User: What is the target in this pair?

Target: MEFLFRKEPAKVLLFLKGRDSAYLSEIARETGTTYVYVTNYISVLEKKGMVSVESEGKKKMVKLTEKGKDISAHVEEIRRRVE

Starting nanobody: QVQLQESGGGLVQPGGSLRLSCAASGDFKILYDMGWYRQAPGHQRELVAVKNNGGYAHYTESVKGRFTISRDNARKMVYLQMNSLKPEDTAVYYCNAHVLLPGDPDDDLDDYWGQGTQVTVSS

This is the structural model for those sequences.
């Protein structure tokens, strides 16, 4: 599953795992990617039930669901074991 | 307010090259993403390439290996080197930037667009 284990997906998941919520712009800035990349990736995660997205005016706040938290923890553990 | 000005468009034969430039001016705190979109007649505007202020770049699949985005952060410029041009690259190319304005919260980016520059690739 490329959407979980590539470098950029892993950065986004681990960033979100370390917080309760974040805005899309925060995710892009802190992962060193682009707003366009983050917007597209978060849309994929939302369709899979891994995040929820709430609009606050022009901003969008992203939060891991319980499914997203569980998957992110497993992704983190797998990465640790294959280092 | 931020203004974006494109240049470098024109007419070129298939296989040719062009270099687009875009200059940002105005009052801003951070010029985060800069990039290029294009729009052909009868089509929606589509992303071509985007680069953040830290050097990360993303390209749409159809231009990978042919186009290169670069930035000069000190001069507030973004460039698109377009090589091996094809007729399907014909479009108006727009500069885009995501900007943090002075006094805005760090998570409150606004996007700005240039007026566009025509690129025509004709056989």
């Amino acid at each position: 599953m490329e959407f979980l284990f590539r470098k950029e997906p892993a950065k986004v998941l681990l960033f979100l795992k370390g917080r309760d919520s974040a805005y899309l712009s925060e995710i892009a800035r802190e992962t060193g990617t682009t707003y366009v990349y983050v917007t597209n990736y978060i849309s994929v995660l939302e369709k899979k039930g891994m995040v929820s997205v709430e609009s606050e005016g022009k901003k969008k706040m992203v939060k891991l669901t319980e499914k997203g938290k569980d998957i992110s923890a497993h992704v983190e553990e797998i990465r640790r074991r294959v280092e | 307010q931020v203004q974006l000005q494109e240049s470098g468009g024109g007419l070129v034969q298939p296989g040719g090259s062009l270099r687009l430039s875009c200059a940002a001016s105005g009052d801003f705190k951070i010029l985060y993403d800069m990039g290029w979109y294009r729009q052909a007649p009868g089509h929606q505007r589509e992303l071509v390439a985007v680069k953040n202020n830290g050097g990360y770049a993303h390209y749409t699949e159809s231009v990978k290996g042919r186009f290169t985005i670069s930035r000069d952060n000190a001069r507030k410029m973004v460039y698109l080197q377009m090589n091996s041009l094809k007729p399907e690259d014909t479009a108006v190319y727009y500069c885009n930037a995501h900007v943090l304005l002075p006094g805005d919260p760090d998570d409150d980016l606004d996007d700005y667009w240039g007026q566009g520059t025509q690129v025509t690739v004709s056989s």

Expert: It is a DUF6293 domain-containing protein from a Micrarchaeota archaeon, possibly just one domain of it.

User: Where is the site?

Expert: It spans the target's helical residues Glu8, Ser25, Ala28, Arg29, Tyr35, Val36 and Tyr37, loop residues Tyr23, Gly32, Thr33, Thr34 and Lys58, and Lys59 on a strand. Every structure and binding outcome here is predicted, with no experimental measurement behind it. Each trial alters the parent, the best design so far, and nanobody numbering is simply sequential.

User: Is this binder improved by D33N?

Expert: It appears not; predicted binding worsens. The substitution removes a negative charge from CDR1. Neither the starting design nor the variant docks reliably, so contacts cannot explain the loss.

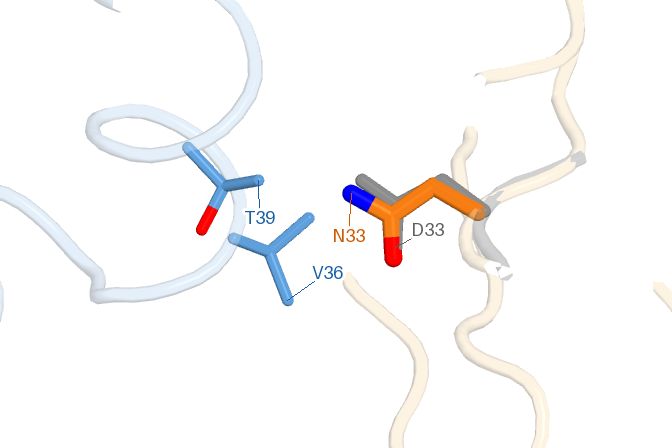
D33N near target Val36 and Thr39, the old binder laid onto the new pose, with old side chains gray, new ones orange and target residues blue. Dashes in these pictures mark polar contacts in a single prediction; some don't hold up in repeat predictions, and the text doesn't count them.

User: What happens to binding when the binder carries Y32N+D33N+N52M+Y56N?

Expert: Predicted binding deteriorates. CDR1 and CDR2 each lose an aromatic ring, among other changes, but with the pose still uncertain no single substitution can be blamed.

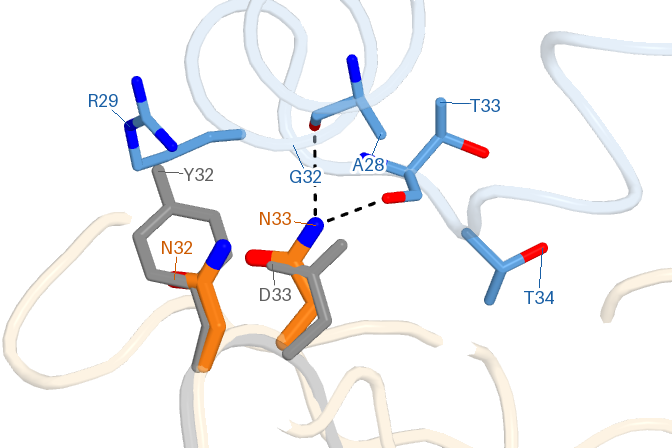
Y32N+D33N near target Ala28, Arg29 and Gly32 to Thr34, the old binder laid onto the new pose.

User: Assume V50Y+N52L+D107W+D110V were introduced. Is binding predicted to drop?

Expert: Yes, it is predicted to drop. CDR2 and CDR3 become more hydrophobic and CDR3 loses two acids. No dependable pose emerges to show why that hurts.

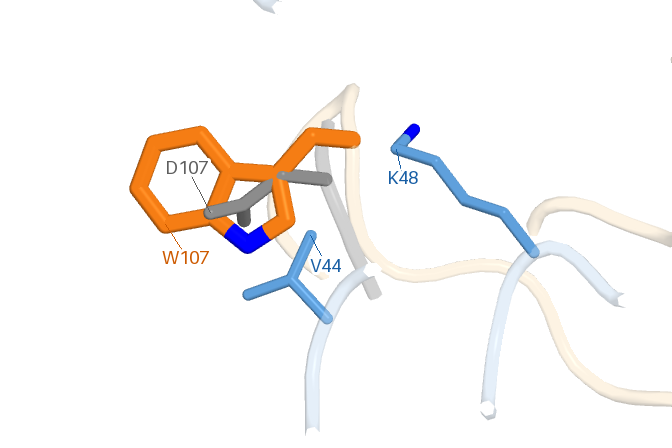
D107W near target Val44 and Lys48, the old binder laid onto the new pose.

User: Does N52Y strengthen the binder's hold?

Expert: No, binding is predicted to weaken. A small CDR2 amide becomes a large ring, and the binder's placement remains unresolved.

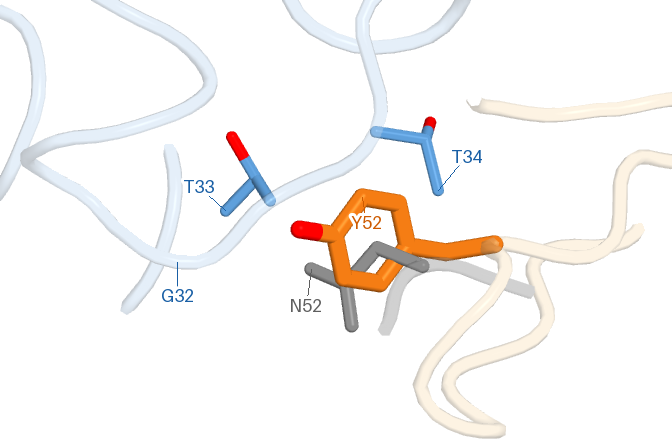
N52Y beside target Gly32, Thr33 and Thr34.

User: For the D107N variant, which way does binding move, if at all?

Expert: There is no real change in the prediction. Neutralizing this CDR3 acid leaves the docking as uncertain as before, so the starting design remains the parent.

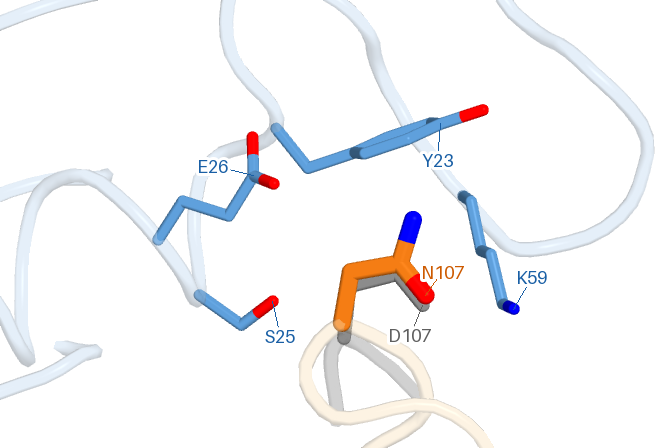
D107N beside target Tyr23, Ser25, Glu26 and Lys59.

User: Is the G54R variant a stronger binder than the parent?

Expert: Yes, it is predicted to be stronger, and it becomes the parent. The complex now has a credible pose, in which Arg54 of CDR2 grazes the target's Arg29 and Gly32. Such light contact hardly explains the gain; replacing a flexible glycine may also steady the loop.

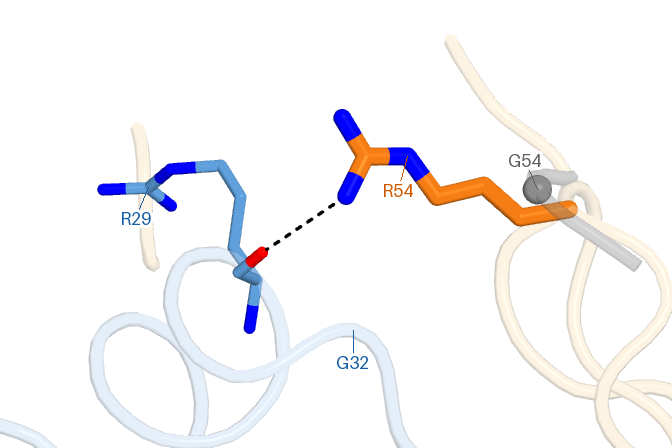
G54R beside target Arg29 and Gly32.

User: Is this binder improved by Y32F+D33F+D108N+L109N?

Expert: It appears not; predicted binding worsens greatly, and the pose becomes unreliable. In the parent's CDR1, Tyr32 hydrogen-bonds to the target backbone at Ala28 and Thr33, and Asp33 does so at Tyr35 and Val36. Phenylalanine side chains cannot make such bonds. In CDR3, Asp108 rests against the target's Lys58 and Lys59, and Leu109 against Ser25 and Tyr35, so several losses could contribute.

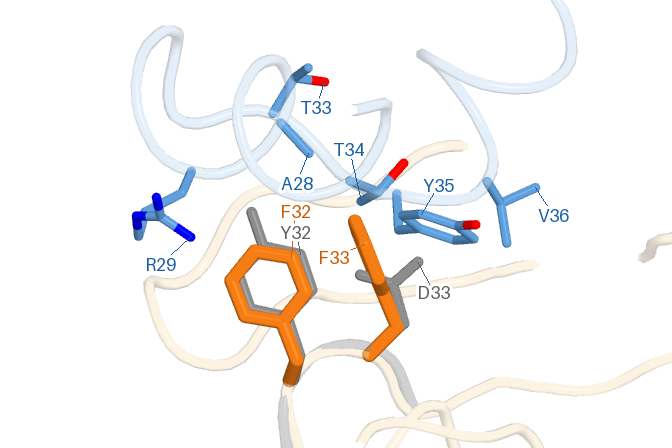
Y32F+D33F near target Ala28, Arg29 and Thr33 to Val36, the variant laid onto the earlier pose.

User: What happens to binding when the binder carries Y56R?

Expert: Predicted binding improves greatly, making this the new parent. Tyr56 in CDR2 hydrogen-bonds to the target's Glu8 and lies against it and Thr33. Arg56 instead forms a salt bridge with Glu8, and that charge pairing probably drives the gain. The binder's His58 also picks up a hydrogen bond to Glu8, and its Asp107 settles against the target's Lys59.

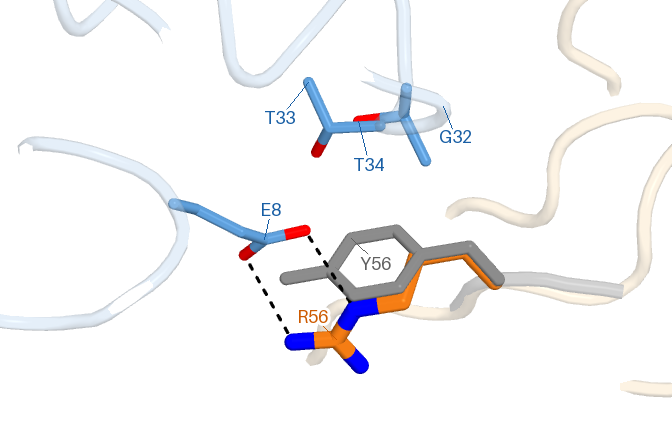
Y56R beside target Glu8 and Gly32 to Thr34.

User: Assume H58F were introduced. Is binding predicted to drop?

Expert: Yes, it is predicted to drop sharply. His58 in CDR2 hydrogen-bonds to the target's Glu8 and Thr34 while resting on Thr34 and Tyr37. Phe58 touches all these residues but cannot form the bonds, suggesting that the ring's nitrogens matter and packing alone is insufficient.

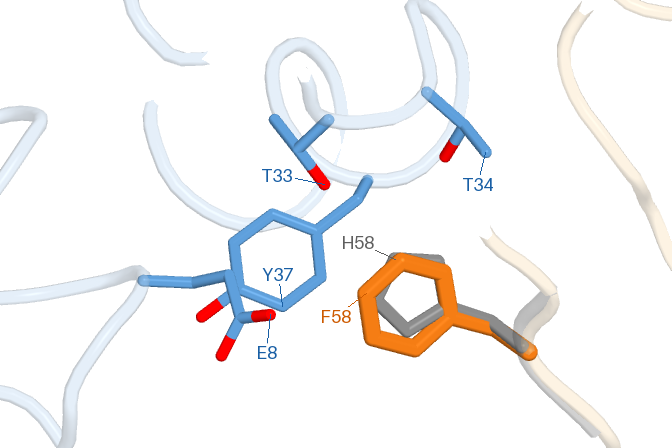
H58F beside target Glu8, Thr33, Thr34 and Tyr37.

User: Does D33H+R56G+D107E+L109F strengthen the binder's hold?

Expert: No, predicted binding gets much weaker, with no trustworthy pose. Glycine cannot supply Arg56's salt bridge, and the backbone bonds of Asp33 and packing of Leu109 are at risk. The parent's Asp107 also hydrogen-bonds to the target's Ser25 and pairs with Arg29, though it lies near the like-charged Glu26. The substitutions' effects cannot be separated.

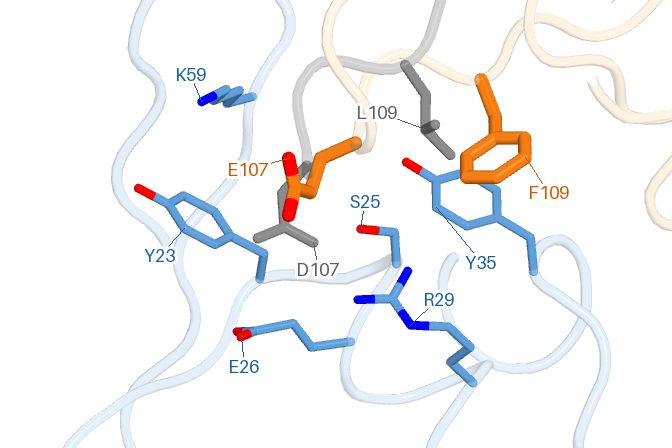
D107E+L109F beside target Tyr23, Ser25, Glu26, Arg29, Tyr35 and Lys59.

User: For the N52F variant, which way does binding move, if at all?

Expert: Steeply downward in the prediction, and the docking becomes uncertain. The binder's Asn52 hydrogen-bonds to the target backbone at Gly32 and Thr33 and sits against Thr34. Phenylalanine is bulkier and has no polar group. Since tyrosine also fares worse here, the position seems to need a compact polar side chain.

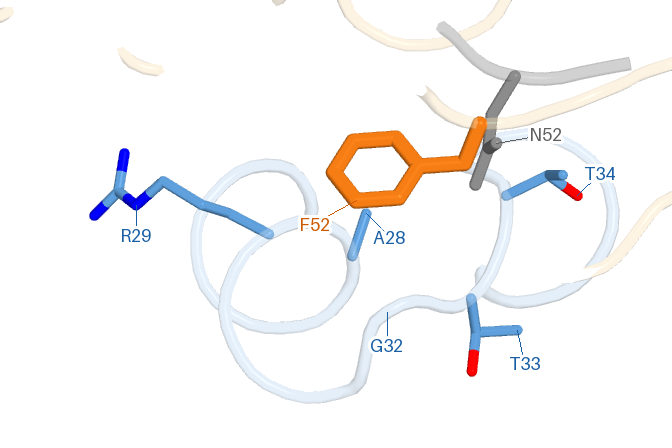
N52F beside target Ala28, Arg29 and Gly32 to Thr34.

User: Is the D33P+N52K+R54Q+D108Y variant a stronger binder than the parent?

Expert: No, it is predicted to be far weaker and cannot be placed reliably. In the parent, Asp33, Asn52 and Arg54 all bond to target backbone, Arg54 now at Arg29. Replacing them together plausibly dismantles that network, while D108Y removes an acid beside the target's lysines.

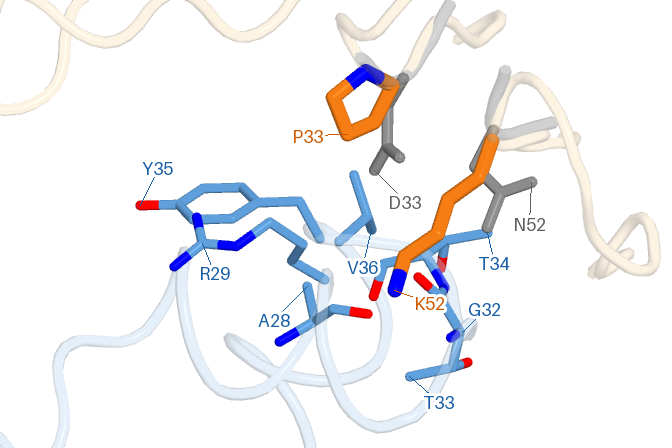
D33P+N52K near target Ala28, Arg29 and Gly32 to Val36, the variant laid onto the earlier pose.

User: Is this binder improved by D33Y+N52H+R56N+D110Q?

Expert: It appears not; predicted binding falls heavily, and no settled pose remains. Rings replace the small backbone partners Asp33 and Asn52. Neutral amides replace Arg56 and Asp110, which form salt bridges with the target's Glu8 and Lys58 respectively. Any of these could be costly.

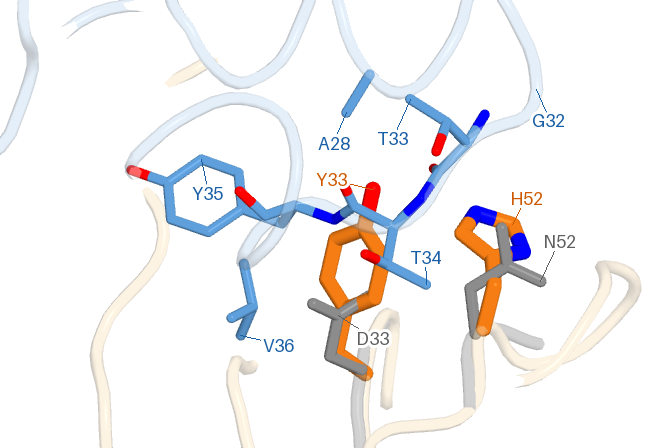
D33Y+N52H near target Ala28 and Gly32 to Val36, the variant laid onto the earlier pose.

User: What happens to binding when the binder carries I30S+N53D+P102Y+G103D?

Expert: Predicted binding improves, and this becomes the parent. None of these positions, spread over all three CDRs, touches the target consistently before or after.

Instead, CDR3's contacts shift. The backbone of Pro105 bonds to the target's Lys59, Asp107 takes over from Asp104 in pairing with Lys58, and Asp108 bonds to Ser25, while Asp107 gives up its Ser25 bond and Tyr23 contact. The benefit may be indirect, through loop shape or added negative charge, and no one substitution earns the credit.

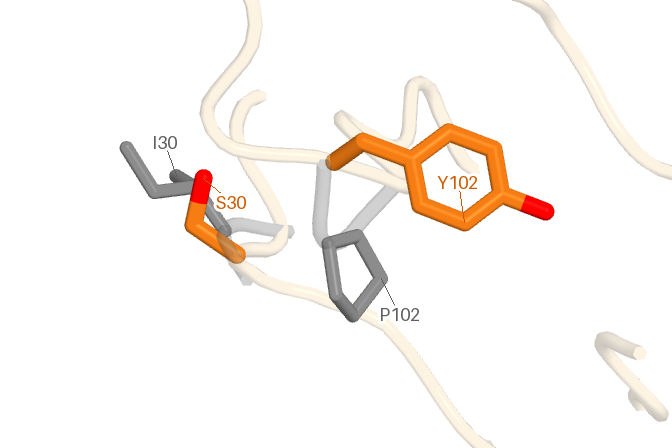
I30S+P102Y, with no target residue close enough to be drawn.

User: Assume D33Y alone were introduced. Is binding predicted to drop?

Expert: Yes, a large drop is predicted, and the pose is no longer dependable. The binder's Asp33 nestles against the target's Thr34 and Tyr35 and bonds to the backbone of Tyr35 and Val36. A short, charged carboxylate suits the exposed NH groups at the start of a helix. That would explain why both bulky tyrosine and neutral asparagine fare worse.

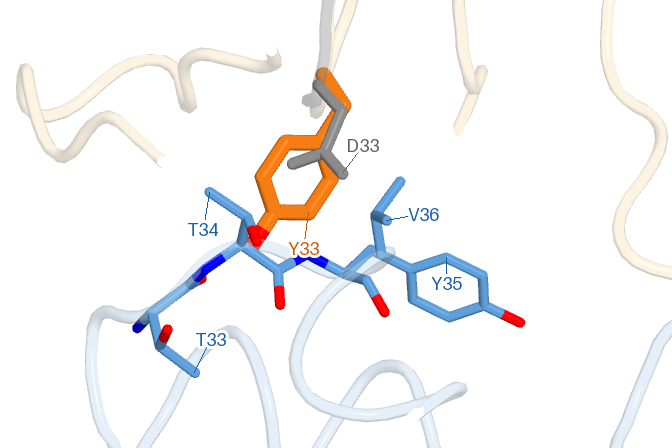
D33Y near target Thr33 to Val36, the variant laid onto the earlier pose.

User: Does V50A+L100V+P105V+D110R strengthen the binder's hold?

Expert: No, predicted binding gets far weaker. Val50 in CDR2 fits against the target's Thr34 and Val36, which Ala50 only brushes, although the binder's Leu47 now meets Val36. In CDR3, position 100 stays out of contact, Val105 lacks Pro105's backbone bond to Lys59, and Arg110 puts positive charge against Lys58, whose salt bridge with Asp107 disappears. Poorer packing and repulsion may both contribute.

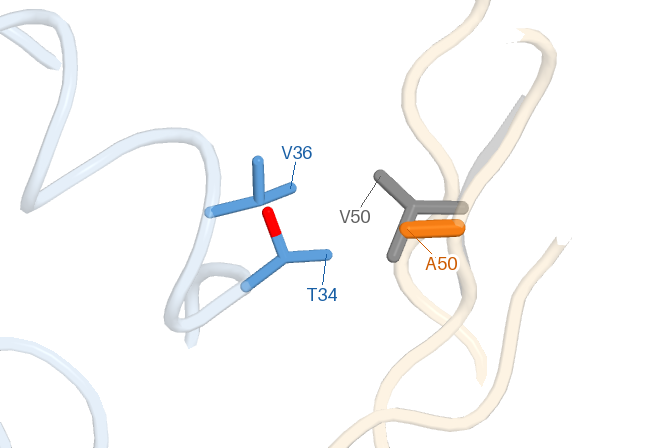
V50A beside target Thr34 and Val36.

User: For the D106G variant, which way does binding move, if at all?

Expert: Downward, according to the prediction. Asp106 in CDR3 only grazes the target's Lys59, while Gly106 skims Tyr23, Ser25 and Lys58 to Lys60. Farther away, the binder's Tyr32 loses its backbone bonds and its packing on Ala28. Its Asp53 gains a salt bridge with the target's Arg29, but Arg54 also presses against that like charge. A more flexible CDR3 may let the whole binder shift.

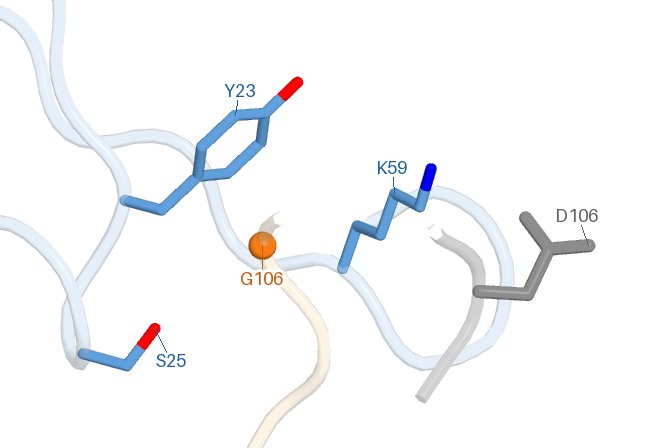
D106G near target Tyr23, Ser25 and Lys59, the old binder laid onto the new pose.

User: Is the L101F variant a stronger binder than the parent?

Expert: No, it is predicted to be about equivalent, so the parent stays. Leu101 in CDR3 just reaches the target's Lys58, and Phe101 makes no lasting contact. The binder gains contacts from Arg54 to Arg29, Tyr102 to Lys58 and Asp104 to Lys59, but loses Pro105's bond to Lys59 and the contacts of Asp108 and Leu109 with Ser25. These exchanges seem to cancel.

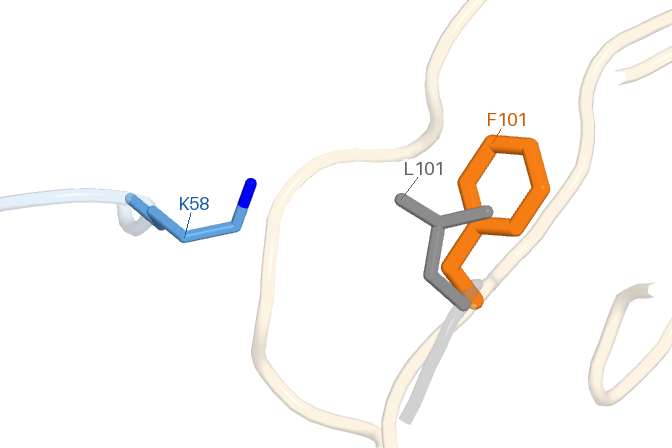
L101F beside target Lys58.

User: Which design is best overall?

Expert: The one carrying I30S+N53D+G54R+Y56R+P102Y+G103D. It is predicted to bind far better than the start, with a confidently modelled interface.

Final sequence: QVQLQESGGGLVQPGGSLRLSCAASGDFKSLYDMGWYRQAPGHQRELVAVKNDRGRAHYTESVKGRFTISRDNARKMVYLQMNSLKPEDTAVYYCNAHVLLYDDPDDDLDDYWGQGTQVTVSS

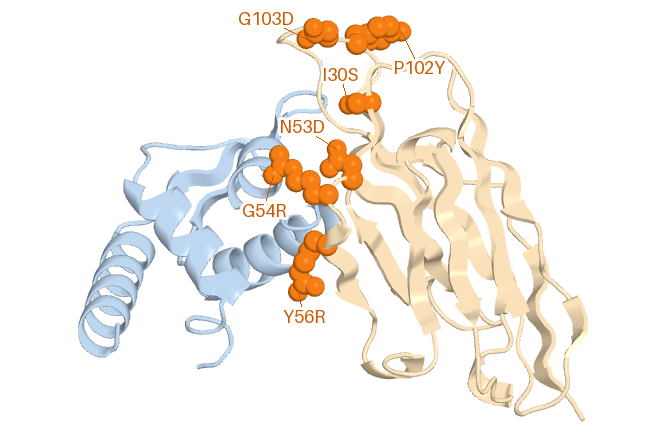
The final complex, with the target pale blue, the binder pale orange and side chains that differ from the start as orange spheres.

User: What does this target want from a binder?

Expert: The predictions favor polar side chains that reach the target's backbone between Ala28 and Val36: a short acid at binder position 33, a compact amide at 52, and Tyr32 and Arg54 alongside, though Tyr32 is never changed alone. The target's Glu8 favors a positive partner, Arg56, with the hydrogen-bonding ring of His58 nearby.

Binder Val50 covers the target's Thr34 and Val36, while His98 and Leu109 rest on Tyr35, but their individual worth is untested. Near the target's Ser25, Lys58 and Lys59, the predictions favor an acidic CDR3, with Pro105, Asp107 and Asp108 making the polar contacts.

They argue against bulky rings at binder positions 33 and 52, a nonpolar ring at 58, glycine at 106 and, less certainly, positive charge facing the target's Lys58.